Researcher: The binder covers the N-terminal stretch of Defluviitalea tRNA (guanine-N(7)-)-methyltransferase, along with nearby helices and loops.

The target is: MRLRKKKGVEELLTEFPNVITNANEYKGHWGELFLNNHPIHLEIGMGRGGFLTALSKKNPEVNYIGMERVATLVYDAVTRLGDYKPEHLKFIWNNAHNIEEIFAPSEIDRIYLNFSDPWPKQRHVKKRLTHRGFLEKYEEILKPQGEIHFKTDNEGLFLFSLEELKEKNWILKNITYDLHKDHNEDNVMTEYEKRFIAQGKKIFRLEAVSPKKQEAL

The starting 65-residue minibinder is: RRRRFSARQRRMLRMLLQRLQRLYDAYEEFAEDVDDGDEDAEERDREYEAMMEAIIAQIFAVMRQ

The two are predicted to dock like this:
């Protein structure tokens, strides 16, 4: 039995125009919400929204959706926007297990996984956002040739993710074991990442192309 | 354009959301360990629900200040 008491949090979050509290009602219709046909990029585990906020300022012709399960982080993300209220940036308070209820097949152009929880205990392996169960969901909602962009500070999670991606036939590219030293100029840094690099720690990154087959239509 | 919440309200709402999140996490951990047919589990569910409802009521009260 699962206890669900979401109404109070949703009522609070509804007060913020960049938060979408009825995300499942937009399945297959996110372009209508954005009022354009621009690519849609999804960050799962957006934290306080710093990564997508920076991207939204840099790329006004991309639609960004941030998903976060922790209500205080969504609250922090939307309050940090201040007067910046772009139409092409939305936040949702939801669990990554539900992405197929929120997004239609082939509705998302790119997924970002930044510094996701490693869940180091074996009994929690299915909670890792790169576990094969999640990869199947990502393949469903991504367009053919859609990508996952994954970066982490945890070597164990990175090695695990490589194996899961290979097992599910994702095409790996741009693999690095030290993102900062490799001088990736296209990388948009999170606030967490900036502090982590200042401590002299390594960041691992890859890009994975979905194995989803192109439809003949 | 209207302001939704004062600085004090925003701080209080954040604190209450934090407490509610800790309660959600505790409930999820409890639910993973529950055996089928455990009668104490139903009482624990009601206890968690009551605690969550109390925090939610406080959130509404702060929103109305």
């Amino acid at each position: 039995m699962r206890l669900r008491k979401k109404k109070g949090v949703e009522e609070l979050l509804t007060e913020f125009p960049n938060v979408i509290t009825n995300a499942n009602e937009y399945k297959g219709h996110w372009g209508e919400l954005f009022l354009n046909n621009h690519p849609i990029h999804l960050e799962i585990g957006m934290g306080r929204g710093g990564f997508l906020t920076a991207l939204s300022k840099k790329n006004p012709e991309v639609n960004y959706i941030g998903m976060e399960r922790v209500a205080t982080l969504v609250y922090d993300a939307v309050t940090r926007l201040g007067d910046y209220k772009p139409e092409h940036l939305k936040f949702i308070w939801n669990n990554a297990h539900n992405i197929e209820e929120i997004f239609a097949p082939s509705e998302i152009d790119r997924i970002y996984l930044n510094f996701s929880d490693p869940w180091p205990k074996q009994r929690h392996v299915k909670k890792r956002l790169t576990h094969r169960g999640f990869l199947e969901k990502y393949e469903e909602i991504l367009k053919p040739q859609g990508e996952i962009h994954f970066k982490t500070d945890n070597e164990g999670l990175f090695l695990f993710s490589l194996e899961e991606l290979k097992e599910k036939n994702w095409i790996l590219k741009n693999i690095t074991y030290d993102l900062h030293k490799d001088h990736n100029e296209d990388n948009v840094m999170t606030e967490y990442e900036k502090r982590f690099i200042a401590q002299g720690k390594k960041i691992f990154r890859l890009e994975a192309v979905s194995p989803k087959k192109q439809e003949a239509l | 354009r209207r302001r939704r919440f004062s600085a004090r309200q925003r701080r209080m709402l954040r604190m209450l959301l934090q407490r509610l999140q800790r309660l959600y996490d505790a409930y999820e951990e409890f639910a993973e360990d529950v055996d089928d047919g455990d009668e104490d589990a139903e009482e624990r569910d009601r206890e968690y629900e009551a605690m969550m409802e109390a925090i939610i009521a406080q959130i509404f009260a702060v929103m109305r200040q």

What does that surface offer?

Modeller: A hydrophobic patch around the target's Leu12, Phe16 and Tyr75, bordered by charged residues. The binder meets it with two helices and a loop. The structures are computed, not measured, so every effect on binding is a prediction. Each variant is compared with the template, the best design so far.

Researcher: In helix 2, binder Met63 rests against target Leu12. What does M63W do?

Modeller: It is predicted to be severely damaging, and no reliable bound arrangement emerges. A rigid indole may not fit where flexible methionine does.

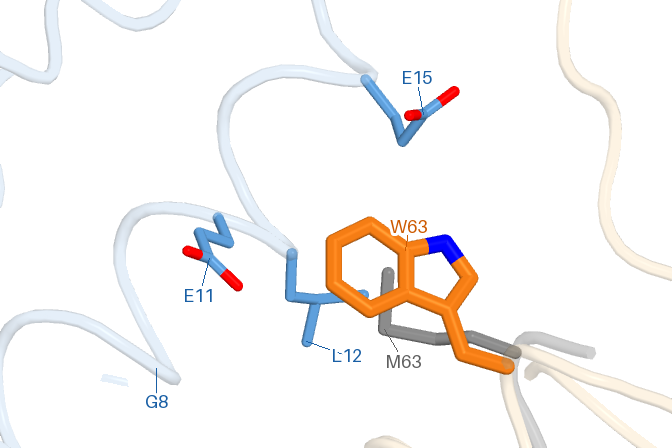
M63W beside target Gly8, Glu11, Leu12 and Glu15, with the old side chain gray, the new one orange and target residues blue. Here and below, any dashes link polar atoms that lie close in one sampled model; the description keeps to bonds found in a majority of the models.

Researcher: The binder's loop residue Phe5 touches target Leu12, Glu15 and Phe16. How about F5I?

Modeller: This swap is predicted to be very damaging too, leaving the binder's placement uncertain. Branched isoleucine probably cannot cover the patch as the ring does.

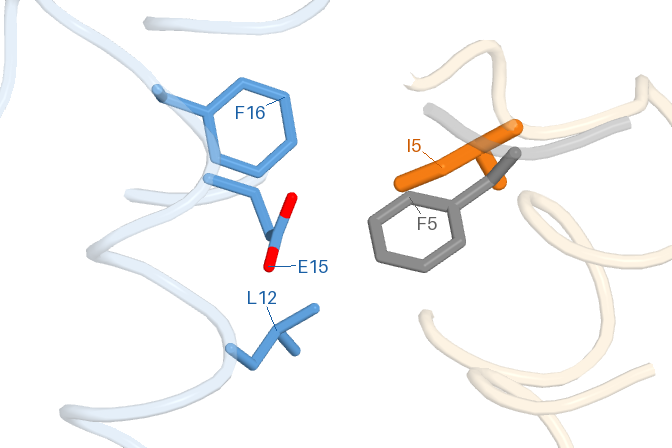
F5I with target Leu12, Glu15 and Phe16.

Researcher: F60Q replaces a helix 2 ring lying against target Gly8 and Glu11. What follows?

Modeller: The swap is predicted to be advantageous and enters the template. Binder Gln60 hydrogen-bonds to target Glu11, whose carboxylate likely suits an amide better than a nonpolar ring.

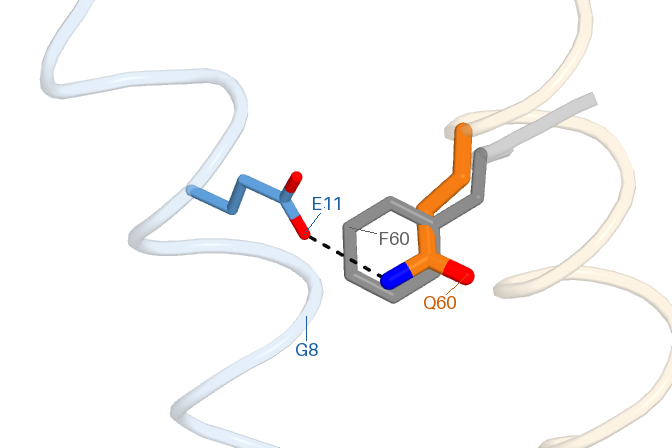
F60Q with target Gly8 and Glu11.

Researcher: Binder Met63 now contacts target Glu11 as well as Leu12. And M63Y?

Modeller: It is predicted to be highly damaging, with no dependable docking. Alongside the tryptophan result, that suggests bulky aromatics fit poorly here.

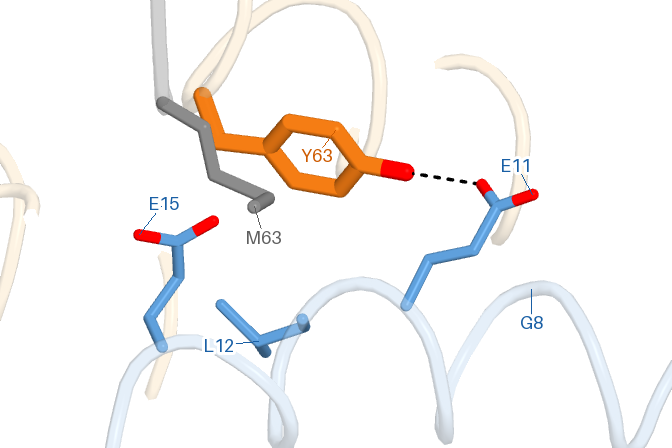
M63Y near target Gly8, Glu11, Leu12 and Glu15.

Researcher: Ala31, in binder helix 1, has no lasting target contact. What about A31E?

Modeller: That is predicted to be tolerated, with little change, so the template stays. The glutamate finds no regular partner either, which probably explains it.

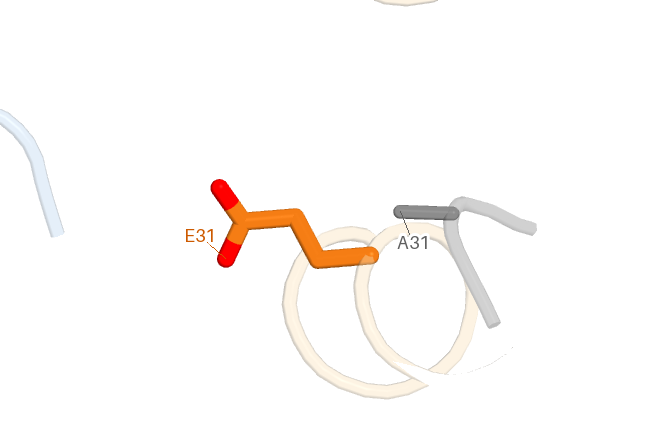
A31E, with no target residue close enough to draw.

Researcher: E53D shortens a helix 2 side chain that forms a salt bridge with target Lys5. How does it fare?

Modeller: It is predicted to be advantageous and is carried forward. Binder Asp53 only grazes target Arg4, while binder Glu49 gains packing against that arginine. These contacts don't clearly explain the gain.

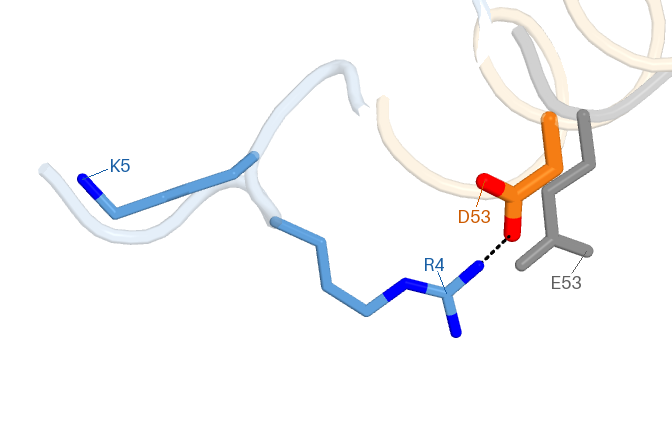
E53D with target Arg4 and Lys5.

Researcher: Binder Phe5 still covers target Leu12, Glu15 and Phe16. What happens with F5Q?

Modeller: The swap is predicted to be damaging and is dropped. Gln5 hydrogen-bonds to target Glu15 and Tyr75, and binder Asp53 pairs with target Lys6. However, binder Arg10 loses its backbone hydrogen bond to Tyr75, and binder Glu49 lets go of target Arg4. The polar gains apparently cannot replace the ring's packing.

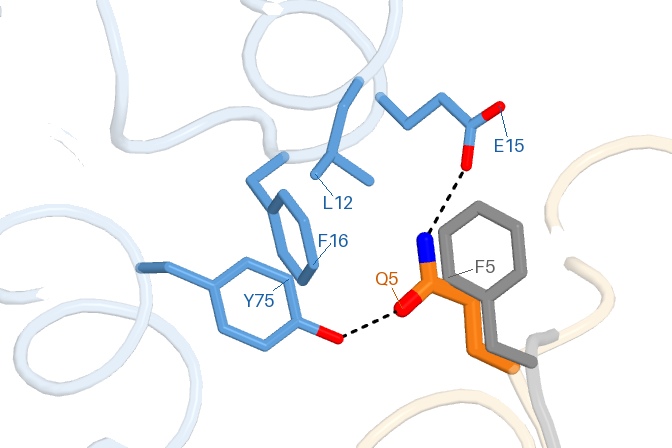
F5Q with target Leu12, Glu15, Phe16 and Tyr75.

Researcher: In the template's helix 1, Arg10 has that backbone hydrogen bond to target Tyr75. What does R10M do?

Modeller: Methionine is predicted to be advantageous, and this variant becomes the template. Met10 keeps the bond and nestles against target Phe16, Tyr75 and Thr79. Binder Arg4 and Glu49 also gain packing with target Glu15 and Leu3, respectively. An uncharged, flexible chain likely suits this aromatic patch better.

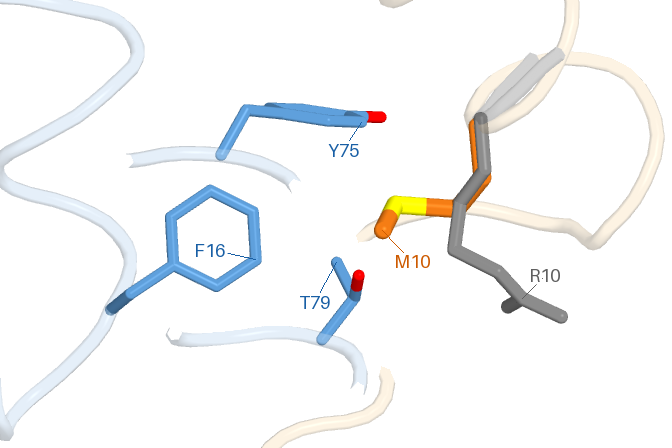
R10M with target Phe16, Tyr75 and Thr79.

Researcher: Further along helix 1, Tyr27 leans on target Leu3. And Y27L?

Modeller: It is predicted to be tolerated, about level with the template, and isn't kept. Leu27 touches target Arg2 instead. Salt bridges form from binder Asp25 to target Arg69 and binder Glu49 to target Lys5, while binder Arg14 leaves target Thr72 and binder Met52 leaves target Leu3. Gains and losses may cancel.

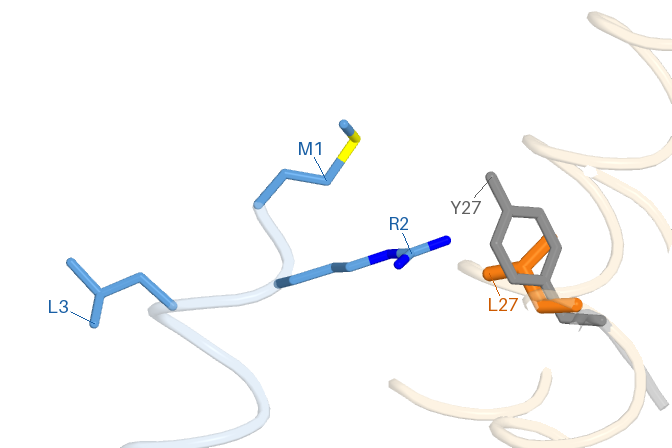
Y27L with target Met1, Arg2 and Leu3.

Researcher: Glu32 in helix 1 hydrogen-bonds to target His124 and forms a salt bridge with target Lys127. What about E32D?

Modeller: The shorter acid is predicted to be tolerated, without real gain, so the template stands. Aspartate keeps both interactions, suggesting either length reaches.

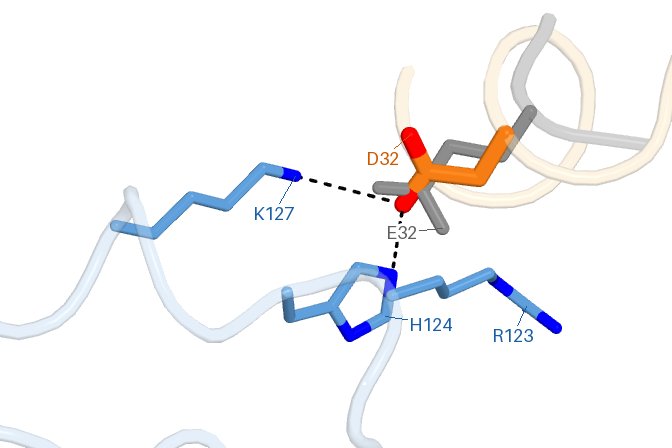
E32D with target Arg123, His124 and Lys127.

Researcher: Q18R changes a helix 1 residue that sits against target Thr72. What is the effect?

Modeller: Essentially none: it is predicted to be tolerated and isn't adopted. Binder Arg18 keeps the packing and adds a backbone hydrogen bond to Thr72, but repulsion from nearby target Arg48 may offset that.

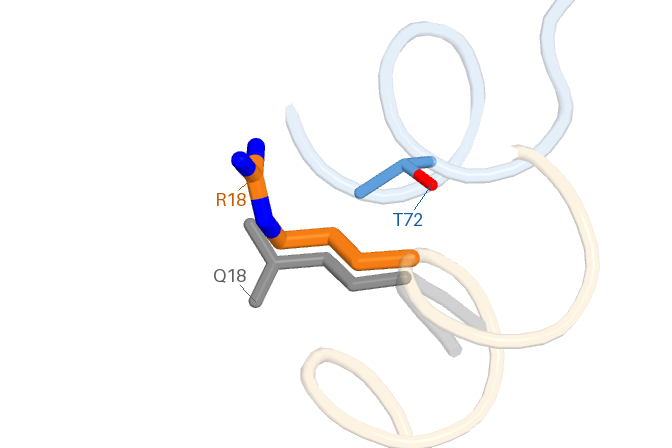
Q18R with target Thr72.

Researcher: Glu28, also in helix 1, holds no consistent contact with the target. How does E28Y fare?

Modeller: It is predicted to be severely damaging, and the binder has no trustworthy placement. Direct contacts don't explain this. Added bulk or lost negative charge near target Arg2 and Lys127 might matter.

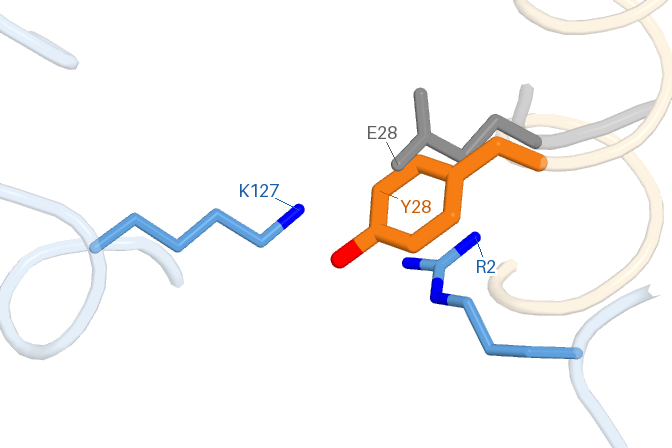
E28Y laid onto the earlier design's pose, with target Arg2 and Lys127.

Researcher: What does F5I do in the present template, where the loop's ring still meets target Leu12, Glu15 and Phe16?

Modeller: Here it is predicted to be damaging, though less so than before, and Phe5 stays. Ile5 touches only target Glu15. Binder Arg2 replaces binder Arg4 in pairing with that glutamate, and binder Asp45 reaches target Met1. Losing the hydrophobic contacts is the likely cost.

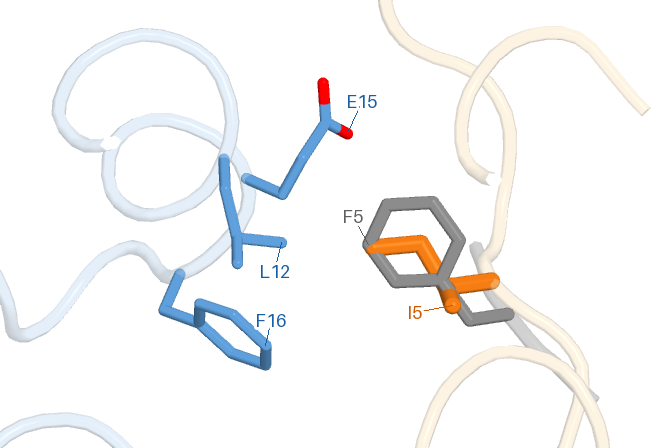
F5I beside target Leu12, Glu15 and Phe16.

Researcher: Tyr24 in helix 1 now just brushes target Arg69. And Y24Q?

Modeller: The swap is predicted to be tolerated, making little difference, and the template is unchanged. Gln24 has no persistent target contact, and binder Arg4 loses its packing against target Glu15. The tyrosine probably contributes little here.

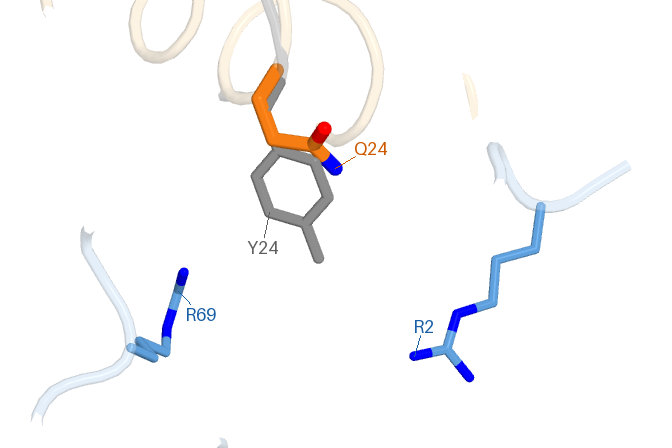
Y24Q with target Arg2 and Arg69.

Researcher: Ile56 in helix 2 lies against target Lys6. What does I56S do?

Modeller: Serine is predicted to be very damaging and is discarded. No convincing complex emerges. A small polar residue probably loses packing against the lysine and may also loosen the binder's own helices.

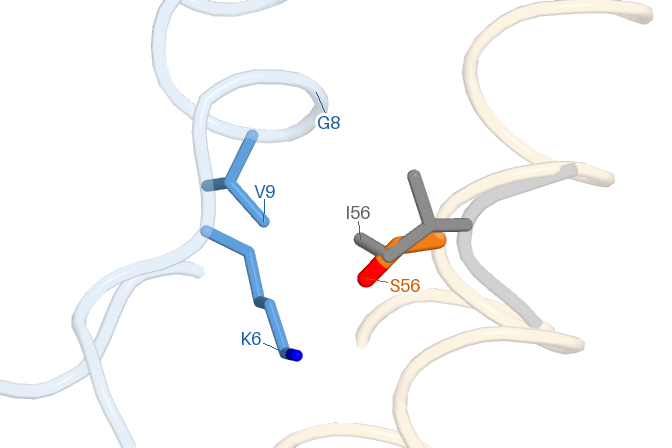
I56S laid onto the earlier design's pose, with target Lys6, Gly8 and Val9.

Researcher: Which design comes out best overall?

Modeller: The one carrying F60Q, E53D and R10M. It is predicted to be far better than the start, with a confidently modelled interface.

Its sequence is: RRRRFSARQMRMLRMLLQRLQRLYDAYEEFAEDVDDGDEDAEERDREYEAMMDAIIAQIQAVMRQ

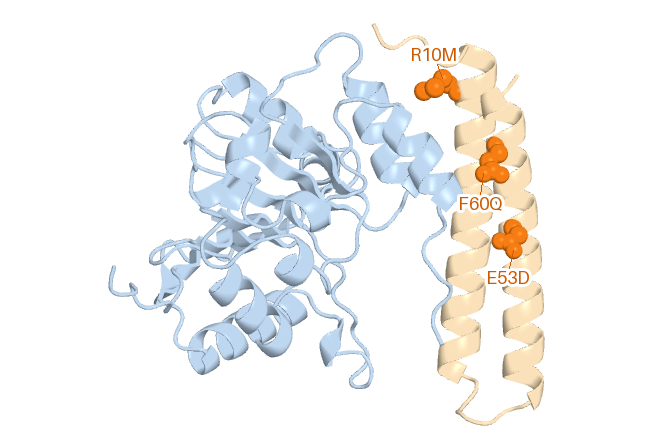
The whole final complex, with the target pale blue, the binder pale orange and side chains that differ from the start as orange spheres.

Researcher: So what does this target want from a binder?

Modeller: The predictions favor hydrophobic cover over the target's Leu12, Phe16 and Tyr75: a phenylalanine ring at binder position 5 and flexible methionines at 10 and 63. Binder Leu13 and Leu17 share that patch, though no swap tests them. Isoleucine is favored at binder position 56, against target Lys6.

Around the rim, they favor polar partners. In the best design, binder Gln60 bonds to target Glu11 and binder Asp53 pairs with target Lys6, while either acid at binder position 32 serves target His124 and Lys127. Binder positions 18, 24, 27 and 31 accept the swaps tried, without benefit.

They argue against isoleucine or glutamine at binder position 5, large aromatics at 63, serine at 56, and tyrosine at 28, even though the glutamate there has no regular target partner.